The binder covered a largely hydrophobic surface of EthD, the ethyl tert-butyl ether degradation protein from Nocardia, where helices meet strands beside a long loop that offers both nonpolar side chains and backbone hydrogen-bonding groups.

Target sequence: MANSKMLVFSNAVAGQDDAFNEWYDTRHLADVTAVPGVRGGERYDLVPGPGDPPHRYLAVYELSGDPGKVLEAFRARAATGEIALSPALDMSTLAVSVWRARGSVD

Starting minibinder, 84 residues: NSLMEEFLRLVKELENNPSAAIIFGMGGYPESEEEQEKALVDFSKFFEANKEFFKKNKPDVYELMLKILEDEELKELFKENGVQ

Predicted complex (target, then binder):
Amino acid sequence: MANSKMLVFSNAVAGQDDAFNEWYDTRHLADVTAVPGVRGGERYDLVPGPGDPPHRYLAVYELSGDPGKVLEAFRARAATGEIALSPALDMSTLAVSVWRARGSVD
Amino acid sequence: NSLMEEFLRLVKELENNPSAAIIFGMGGYPESEEEQEKALVDFSKFFEANKEFFKKNKPDVYELMLKILEDEELKELFKENGVQ
């Protein structure tokens, strides 16, 4: 199905999780998945556990085709304002990475 | 134009922070004057769509872009490219 994934680890600005999640759930997921080559997206909350992971939220987007072309399309839409950001997003901790499929089992 | 130079320093800083560059919709560093003008136009549109984000999270960028959008030397560039 999809060849690659884009993982977005993020936090809300302190005390603004409700606004952050509302923006992500009602707008941001749809905006990102509308980018050519993004087939879908799913959000995850951090499950409490040992350690102190630096992010509370993860979005995983399924990418098809060449990840470079998908990122190019993403940049073009971001540049035209089609992917609006929320003031509740903590940019200072944001971590974005793209992963190619290495192997799988069914 | 000293404001263009300040903008280009911002772009340079974003190359050192790839996650932020992706979110801001920026490609590589613009090398030619044409690329620099295109980068400024593109970022100006992104800024206009996200003013509250920058005001809250990046006030130095917010203030710089307000000056850029009012600059007499850059007004024609913005008019020709649909910025405000």
């Amino acid at each position: 199905m999809a060849n690659s994934k884009m993982l977005v680890f993020s936090n809300a600005v302190a005390g603004q999780d409700d606004a952050f999640n509302e923006w992500y759930d009602t707008r941001h997921l749809a905006d990102v998945t509308a980018v050519p080559g993004v087939r879908g997206g799913e959000r995850y909350d951090l499950v409490p556990g040992p350690g102190d992971p630096p992010h509370r939220y993860l979005a995983v987007y399924e990418l098809s085709g060449d990840p470079g072309k998908v990122l190019e399309a993403f940049r073009a839409r971001a540049a035209t304002g089609e992917i609006a950001l929320s003031p509740a997003l903590d940019m200072s901790t944001l971590a974005v990475s793209v992963w190619r499929a290495r192997g799988s089992v069914d | 134009n000293s404001l263009m130079e300040e903008f280009l320093r911002l772009v340079k800083e974003l190359e050192n922070n790839p996650s932020a560059a992706i979110i801001f919709g920026m490609g590589g560093y613009p090398e030619s004057e044409e690329e620099q003008e295109k980068a400024l136009v593109d970022f100006s549109k992104f800024f206009e769509a996200n003013k509250e984000f920058f005001k809250k999270n990046k006030p130095d960028v917010y203030e710089l872009m307000l000056k850029i959008l009012e600059d007499e030397e850059l007004k024609e560039l913005f008019k020709e490219n649909g910025v405000q």

Every structure and every effect on binding described here came from computation, and none was measured. Each trial was built on the baseline, the best design up to that point.

## Trial 1: I23F+A49V

The first mutations enlarged binder Ile23 in helix 2 and Ala49 in helix 3. Their original contacts were unknown, because the starting design could not be placed reliably on the target. The variant was predicted to bind more tightly and became the baseline. Phe23 lay against target His28, Phe74, Leu94 and Val96, while Val49 met target Gly81. The ring probably supplied an anchor in a mostly hydrophobic pocket, although neither mutation was tested alone.

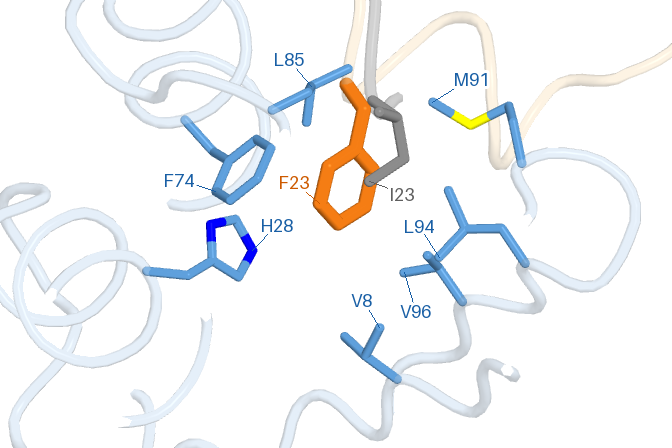
I23F, with the old side chain in gray, the new one in orange, and target residues including His28, Phe74, Leu94 and Val96 in blue. The close-ups each come from a single predicted structure, whose polar contacts are dashed; only those that persist from model to model count as bonds in the text.

## Trial 2: G25L+K56L

Binder Gly25, in the loop after helix 2, grazed target Arg75, Ala78 and Ala79. Lys56, in helix 3, hydrogen-bonded to target Gln16 and rested on Pro87. With leucine at both positions, the design scored below the baseline and was dropped. It had no dependable binding geometry to inspect. Leucine may have crowded the target helix at position 25, but the two effects could not be separated.

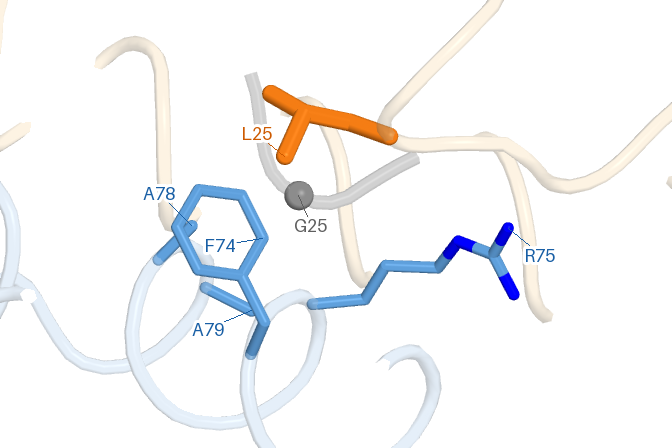
G25L beside target Phe74, Arg75, Ala78 and Ala79.

## Trial 3: N50Y

Tyrosine replaced binder Asn50, a helix 3 residue that hydrogen-bonded to the backbone of target Leu85. The mutation was predicted to impair binding severely and was not kept. The modelled complex became uncertain. A bulky ring probably could not reproduce the short amide's bond so close to the target loop.

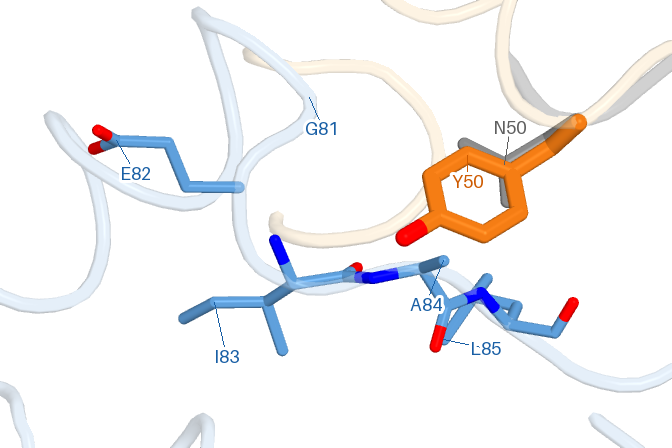
N50Y laid onto the earlier design's pose, near target Gly81 through Leu85.

## Trial 4: F46I

Binder Phe46, which packed against target Leu85 from helix 3, became isoleucine. This variant underperformed in silico, so phenylalanine stayed. No reliable placement emerged, suggesting that hydrophobic character alone was insufficient and that the ring's reach or flat face mattered.

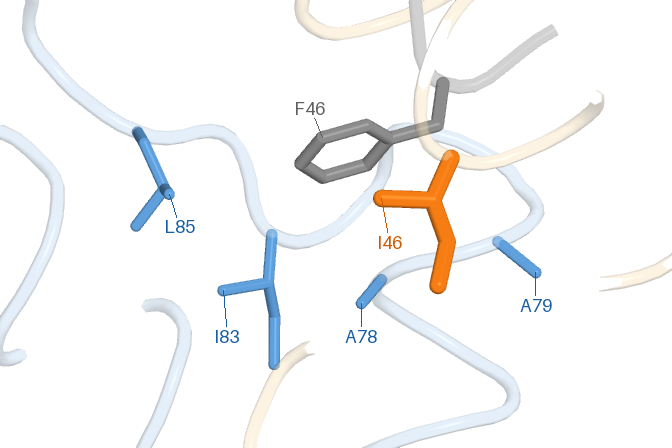
F46I with target Ala78, Ala79, Ile83 and Leu85.

## Trial 5: K58Y

Binder Lys58, in the loop after helix 3, had no persistent contact with the target. Replacing it with tyrosine was predicted to be helpful, and the mutation was carried forward. Tyr58 settled against target Met91. Aromatic rings pair well with methionine's polarizable side chain, which likely let this position extend the interface.

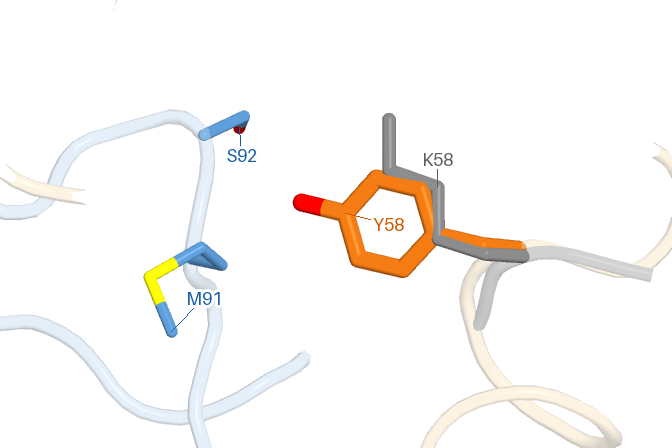
K58Y next to target Met91 and Ser92.

## Trial 6: F24G

This mutation removed the side chain of binder Phe24, which touched target Leu85 and Met91 from helix 2. The design scored far below the baseline and was set aside. It could no longer be positioned with confidence. Glycine probably left a gap between hydrophobic surfaces, and its flexibility may also have loosened the helix.

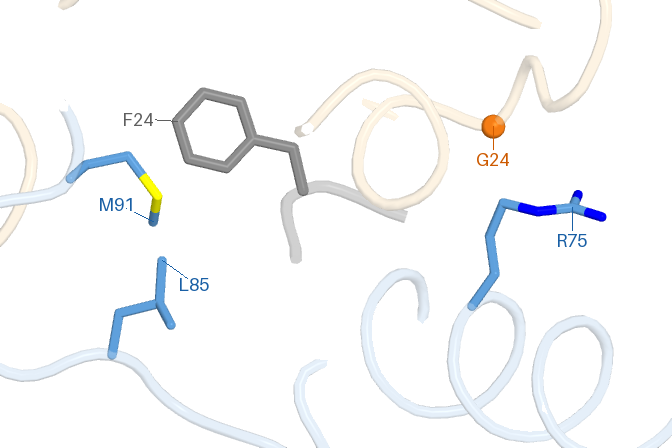
F24G superimposed on the earlier design's pose, with target Arg75, Leu85 and Met91.

## Trial 7: N57Q

Binder Asn57, at the end of helix 3, formed a hydrogen bond with the backbone of target Pro87. Lengthening it to glutamine was predicted to improve binding, giving a new baseline. Gln57 bonded to the backbone of target Pro87, Leu89 and Met91, while binder Phe23 lost contact with target His28. The extra methylene apparently carried the amide far enough to engage more of the loop.

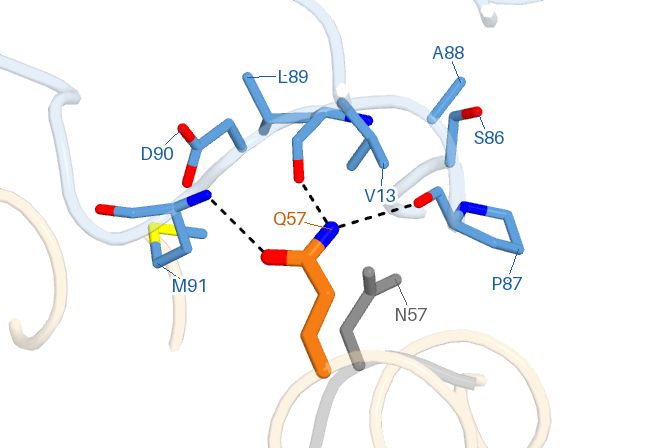
N57Q alongside the target stretch from Ser86 to Met91.

## Trial 8: A20I+K56V+Q84N

Binder Ala20, in helix 2, touched target Met91, and Lys56 still engaged target Gln16 and Pro87. The binder's terminal Gln84 made no lasting contact. The triple mutant outperformed the baseline in silico and replaced it. Ile20 remained on Met91, Val56 kept Pro87 without the bond to Gln16, and Asn84 stayed uninvolved. Fuller nonpolar packing was a plausible reason, though no single mutation could be credited. The lysine's hydrogen bond appeared dispensable in this combination.

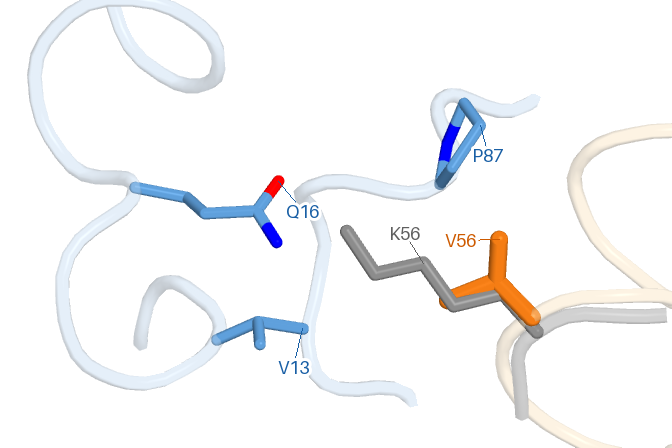
K56V near target Val13, Gln16 and Pro87.

## Trial 9: N50M

Binder Asn50, still bonded to the backbone of target Leu85, was changed to methionine. The variant was predicted to bind much more weakly and was discarded. Its position on the target was unresolved. Since a flexible side chain had now fared as poorly as rigid tyrosine, the likely requirement was a compact polar group able to bond to that backbone.

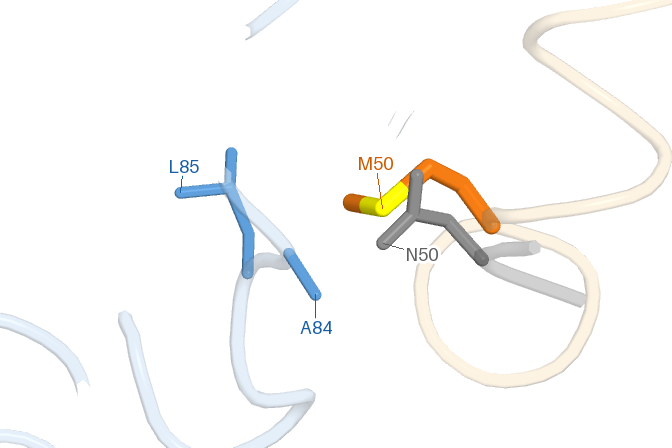
N50M beside target Ala84 and Leu85.

## Trial 10: G27D+V49H

Binder loop residue Gly27 only brushed target Arg75, while Val49 sat against target Gly81. Introducing aspartate and histidine was predicted to be harmful, and the baseline stood. Asp27 formed no stable contact, despite the nearby arginine. His49 packed against target Thr80 and Gly81 and bonded to the Thr80 backbone.

Elsewhere, binder Ser19 gave up target Val96 for contacts with Met91 and Leu94, and binder Ile22 lost target Leu71. This rearrangement along helix 2 may have cost more than the histidine's contacts returned.

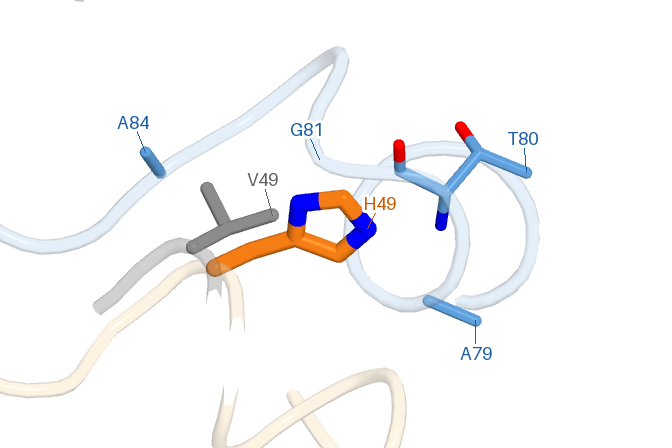
V49H with target Ala79, Thr80, Gly81 and Ala84.

## Trial 11: F23Y+K45R

Binder Phe23 lay among target Phe74, Met91, Leu94 and Val96, whereas Lys45, in helix 3, had no consistent partner on the target. With tyrosine and arginine in their places, the design scored above the baseline, and both mutations were kept. Tyr23 preserved the ring's contacts, added packing against target His28 and Leu85, and hydrogen-bonded to His28. Binder Ser19 also gained packing against target Ala95, as did binder Asn50 against Leu85.

Arg45 made no steady contact. The likelier contributor was therefore the tyrosine, whose hydroxyl suited the pocket's polar histidine, but it was not tested separately.

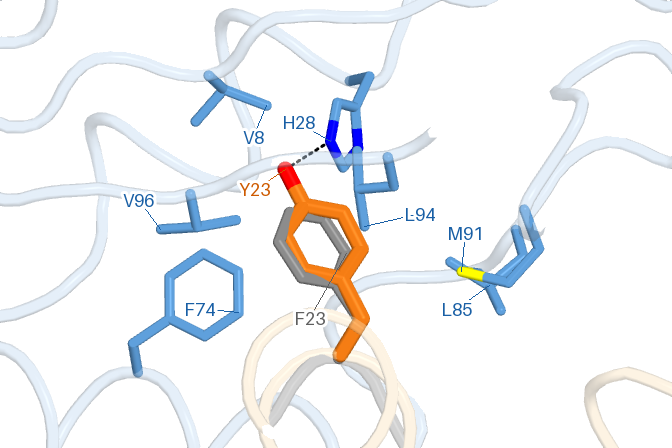
F23Y among target His28, Phe74, Leu85, Met91, Leu94 and Val96.

## Trial 12: Q57V

Valine replaced binder Gln57, whose amide bonded to the backbone of target Pro87, Leu89 and Met91. Predicted binding was far weaker, so glutamine was retained. Val57 merely rested on Pro87. Binder Phe53 gained contact with that proline, but Tyr23 lost target Met91, and the Gly25 backbone lost its bond to target Arg75. Nonpolar packing seemingly could not replace the hydrogen bonds that held this end of the helix in register.

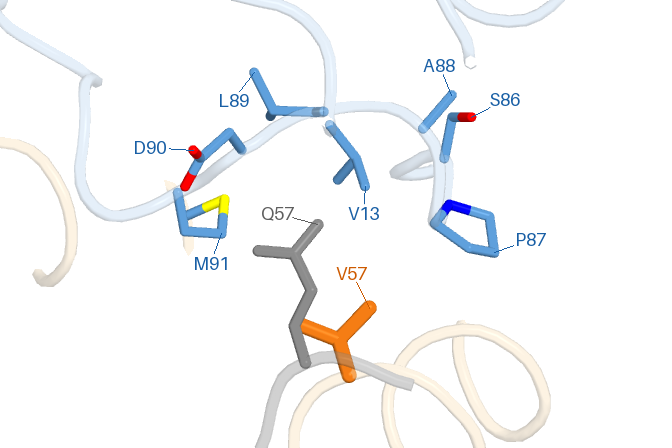
Q57V facing target Pro87, Leu89, Met91 and their neighbours.

## Trial 13: E52Y+V56W

Both mutations placed aromatic rings on helix 3 near target Pro87, which binder Glu52 skimmed and Val56 packed against. The pair underperformed in silico and was not adopted. Tyr52 still made only glancing contact, Trp56 held none, and the bond between binder Gly25 and target Arg75 disappeared. Tryptophan may have been too large to sit where valine had.

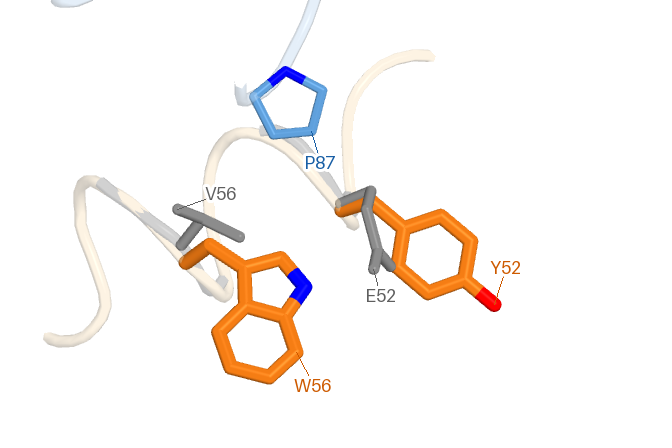
E52Y+V56W around target Pro87.

## Trial 14: I22A+G25A

Binder Ile22, in helix 2, lay across target Leu71, Phe74 and Arg75, and the Gly25 backbone bonded to that arginine. Changing both to alanine was predicted to be very harmful, leaving the baseline unchanged. Ala22 scarcely reached Phe74 and Arg75. Ala25 touched target Ala78 and Ala79 but lacked the backbone bond. Either loss could have mattered, and the result was consistent with the earlier suspicion that position 25 had little room for a side chain.

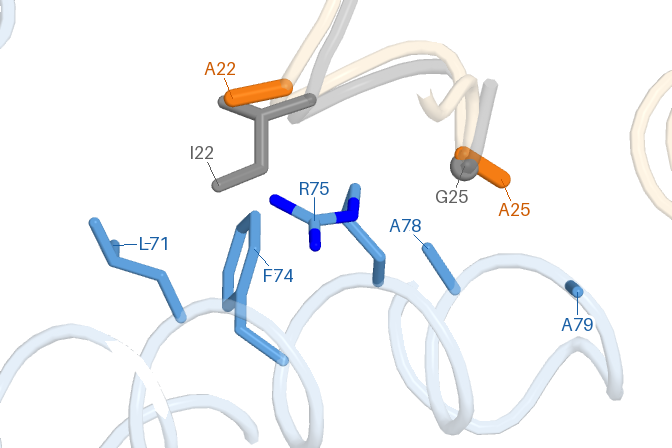
I22A+G25A against target Leu71, Phe74, Arg75, Ala78 and Ala79.

## Trial 15: N50M+F53M

On helix 3, binder Asn50 both bonded to and packed against target Leu85, while Phe53 bridged target Leu85 and Met91. The double methionine variant scored far below the baseline and was dropped. Met50 touched target Ala84 and Leu85 without a hydrogen bond, and Met53 kept only Met91. Binder Tyr23 also lost its contacts with target His28 and Met91. Because N50M alone had already been strongly unfavorable, the missing amide may have sufficed to explain this, and the cost of F53M remained unknown.

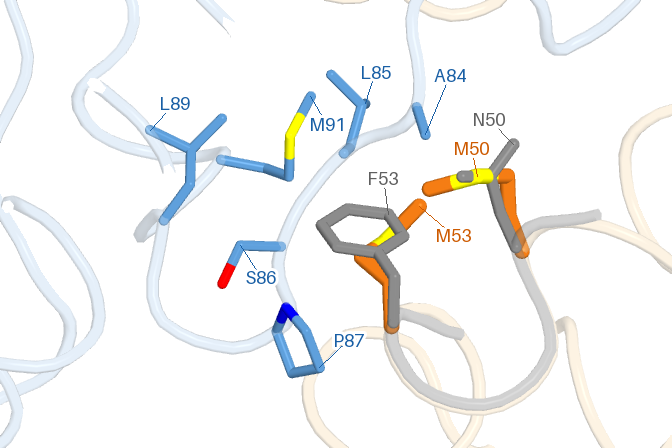
N50M+F53M near target Ala84, Leu85, Pro87 and Met91.

## Trial 16: Y23I+F46I+Y58F

Binder Tyr23 filled its pocket and bonded to target His28, Phe46 touched target Ala78 and Leu85, and Tyr58 lay on target Met91. Together, the three mutations were predicted to impair binding greatly, and none was kept. No trustworthy complex was obtained. F46I had been unfavorable alone, and Y23I removed both a ring and a hydrogen bond, so both were plausible causes. The effect of Y58F could not be judged.

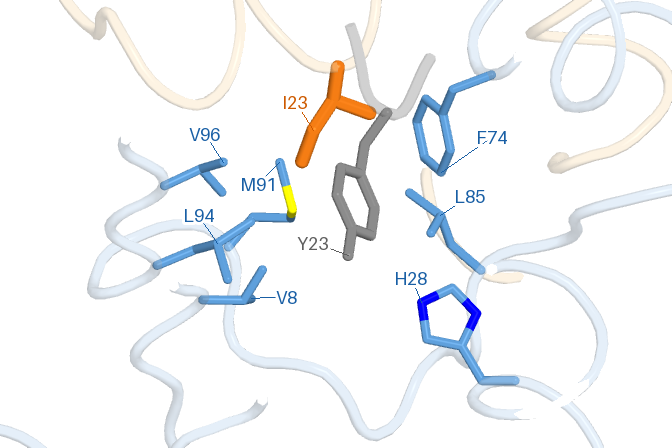
Y23I with target His28, Phe74, Leu85, Met91, Leu94 and Val96.

## The final design

The best design came from trial 11 and carried A20I+I23Y+K45R+A49V+K56V+N57Q+K58Y+Q84N. It was predicted to bind far more tightly than the start, with a confidently modelled interface.

Final sequence: NSLMEEFLRLVKELENNPSIAIYFGMGGYPESEEEQEKALVDFSRFFEVNKEFFKVQYPDVYELMLKILEDEELKELFKENGVN

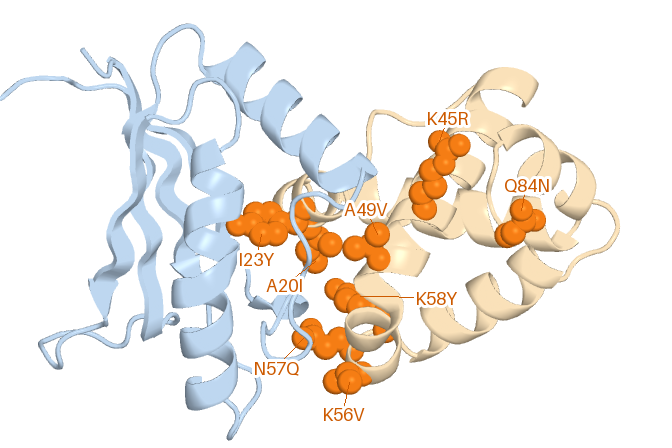
The final complex, with the target in pale blue, the binder in pale orange, and side chains that differ from the start as orange spheres.

## What the predictions favored

The predictions favored an aromatic core around target Leu85 and Met91. Binder Tyr23, Phe24 and Phe53 touched both, Phe46 covered Leu85, and Ile20 and Tyr58 flanked Met91. Tyr23 also reached target Phe74, Leu94 and Val96 while bonding to His28. Along the target loop, the preference was for amides of matching length: binder Asn50 for the Leu85 backbone, and Gln57 for the backbone of Pro87, Leu89 and Met91.

At the edges, the best design used modest side chains. Binder Ile22 and Gly25 met the target helix around Arg75, Ser19 bonded to the backbone of target Val96, and Val49 and Val56 rested on target Gly81 and Pro87. These preferences were less certain, since none was tested alone.

The clearest changes to avoid were replacing the amides at binder positions 50 and 57 with nonpolar or aromatic groups and removing the rings at 24 and 46. Combinations that shortened position 22, added a side chain at 25, or put rings at 49 or 56 were also disfavored, even when they created new contacts.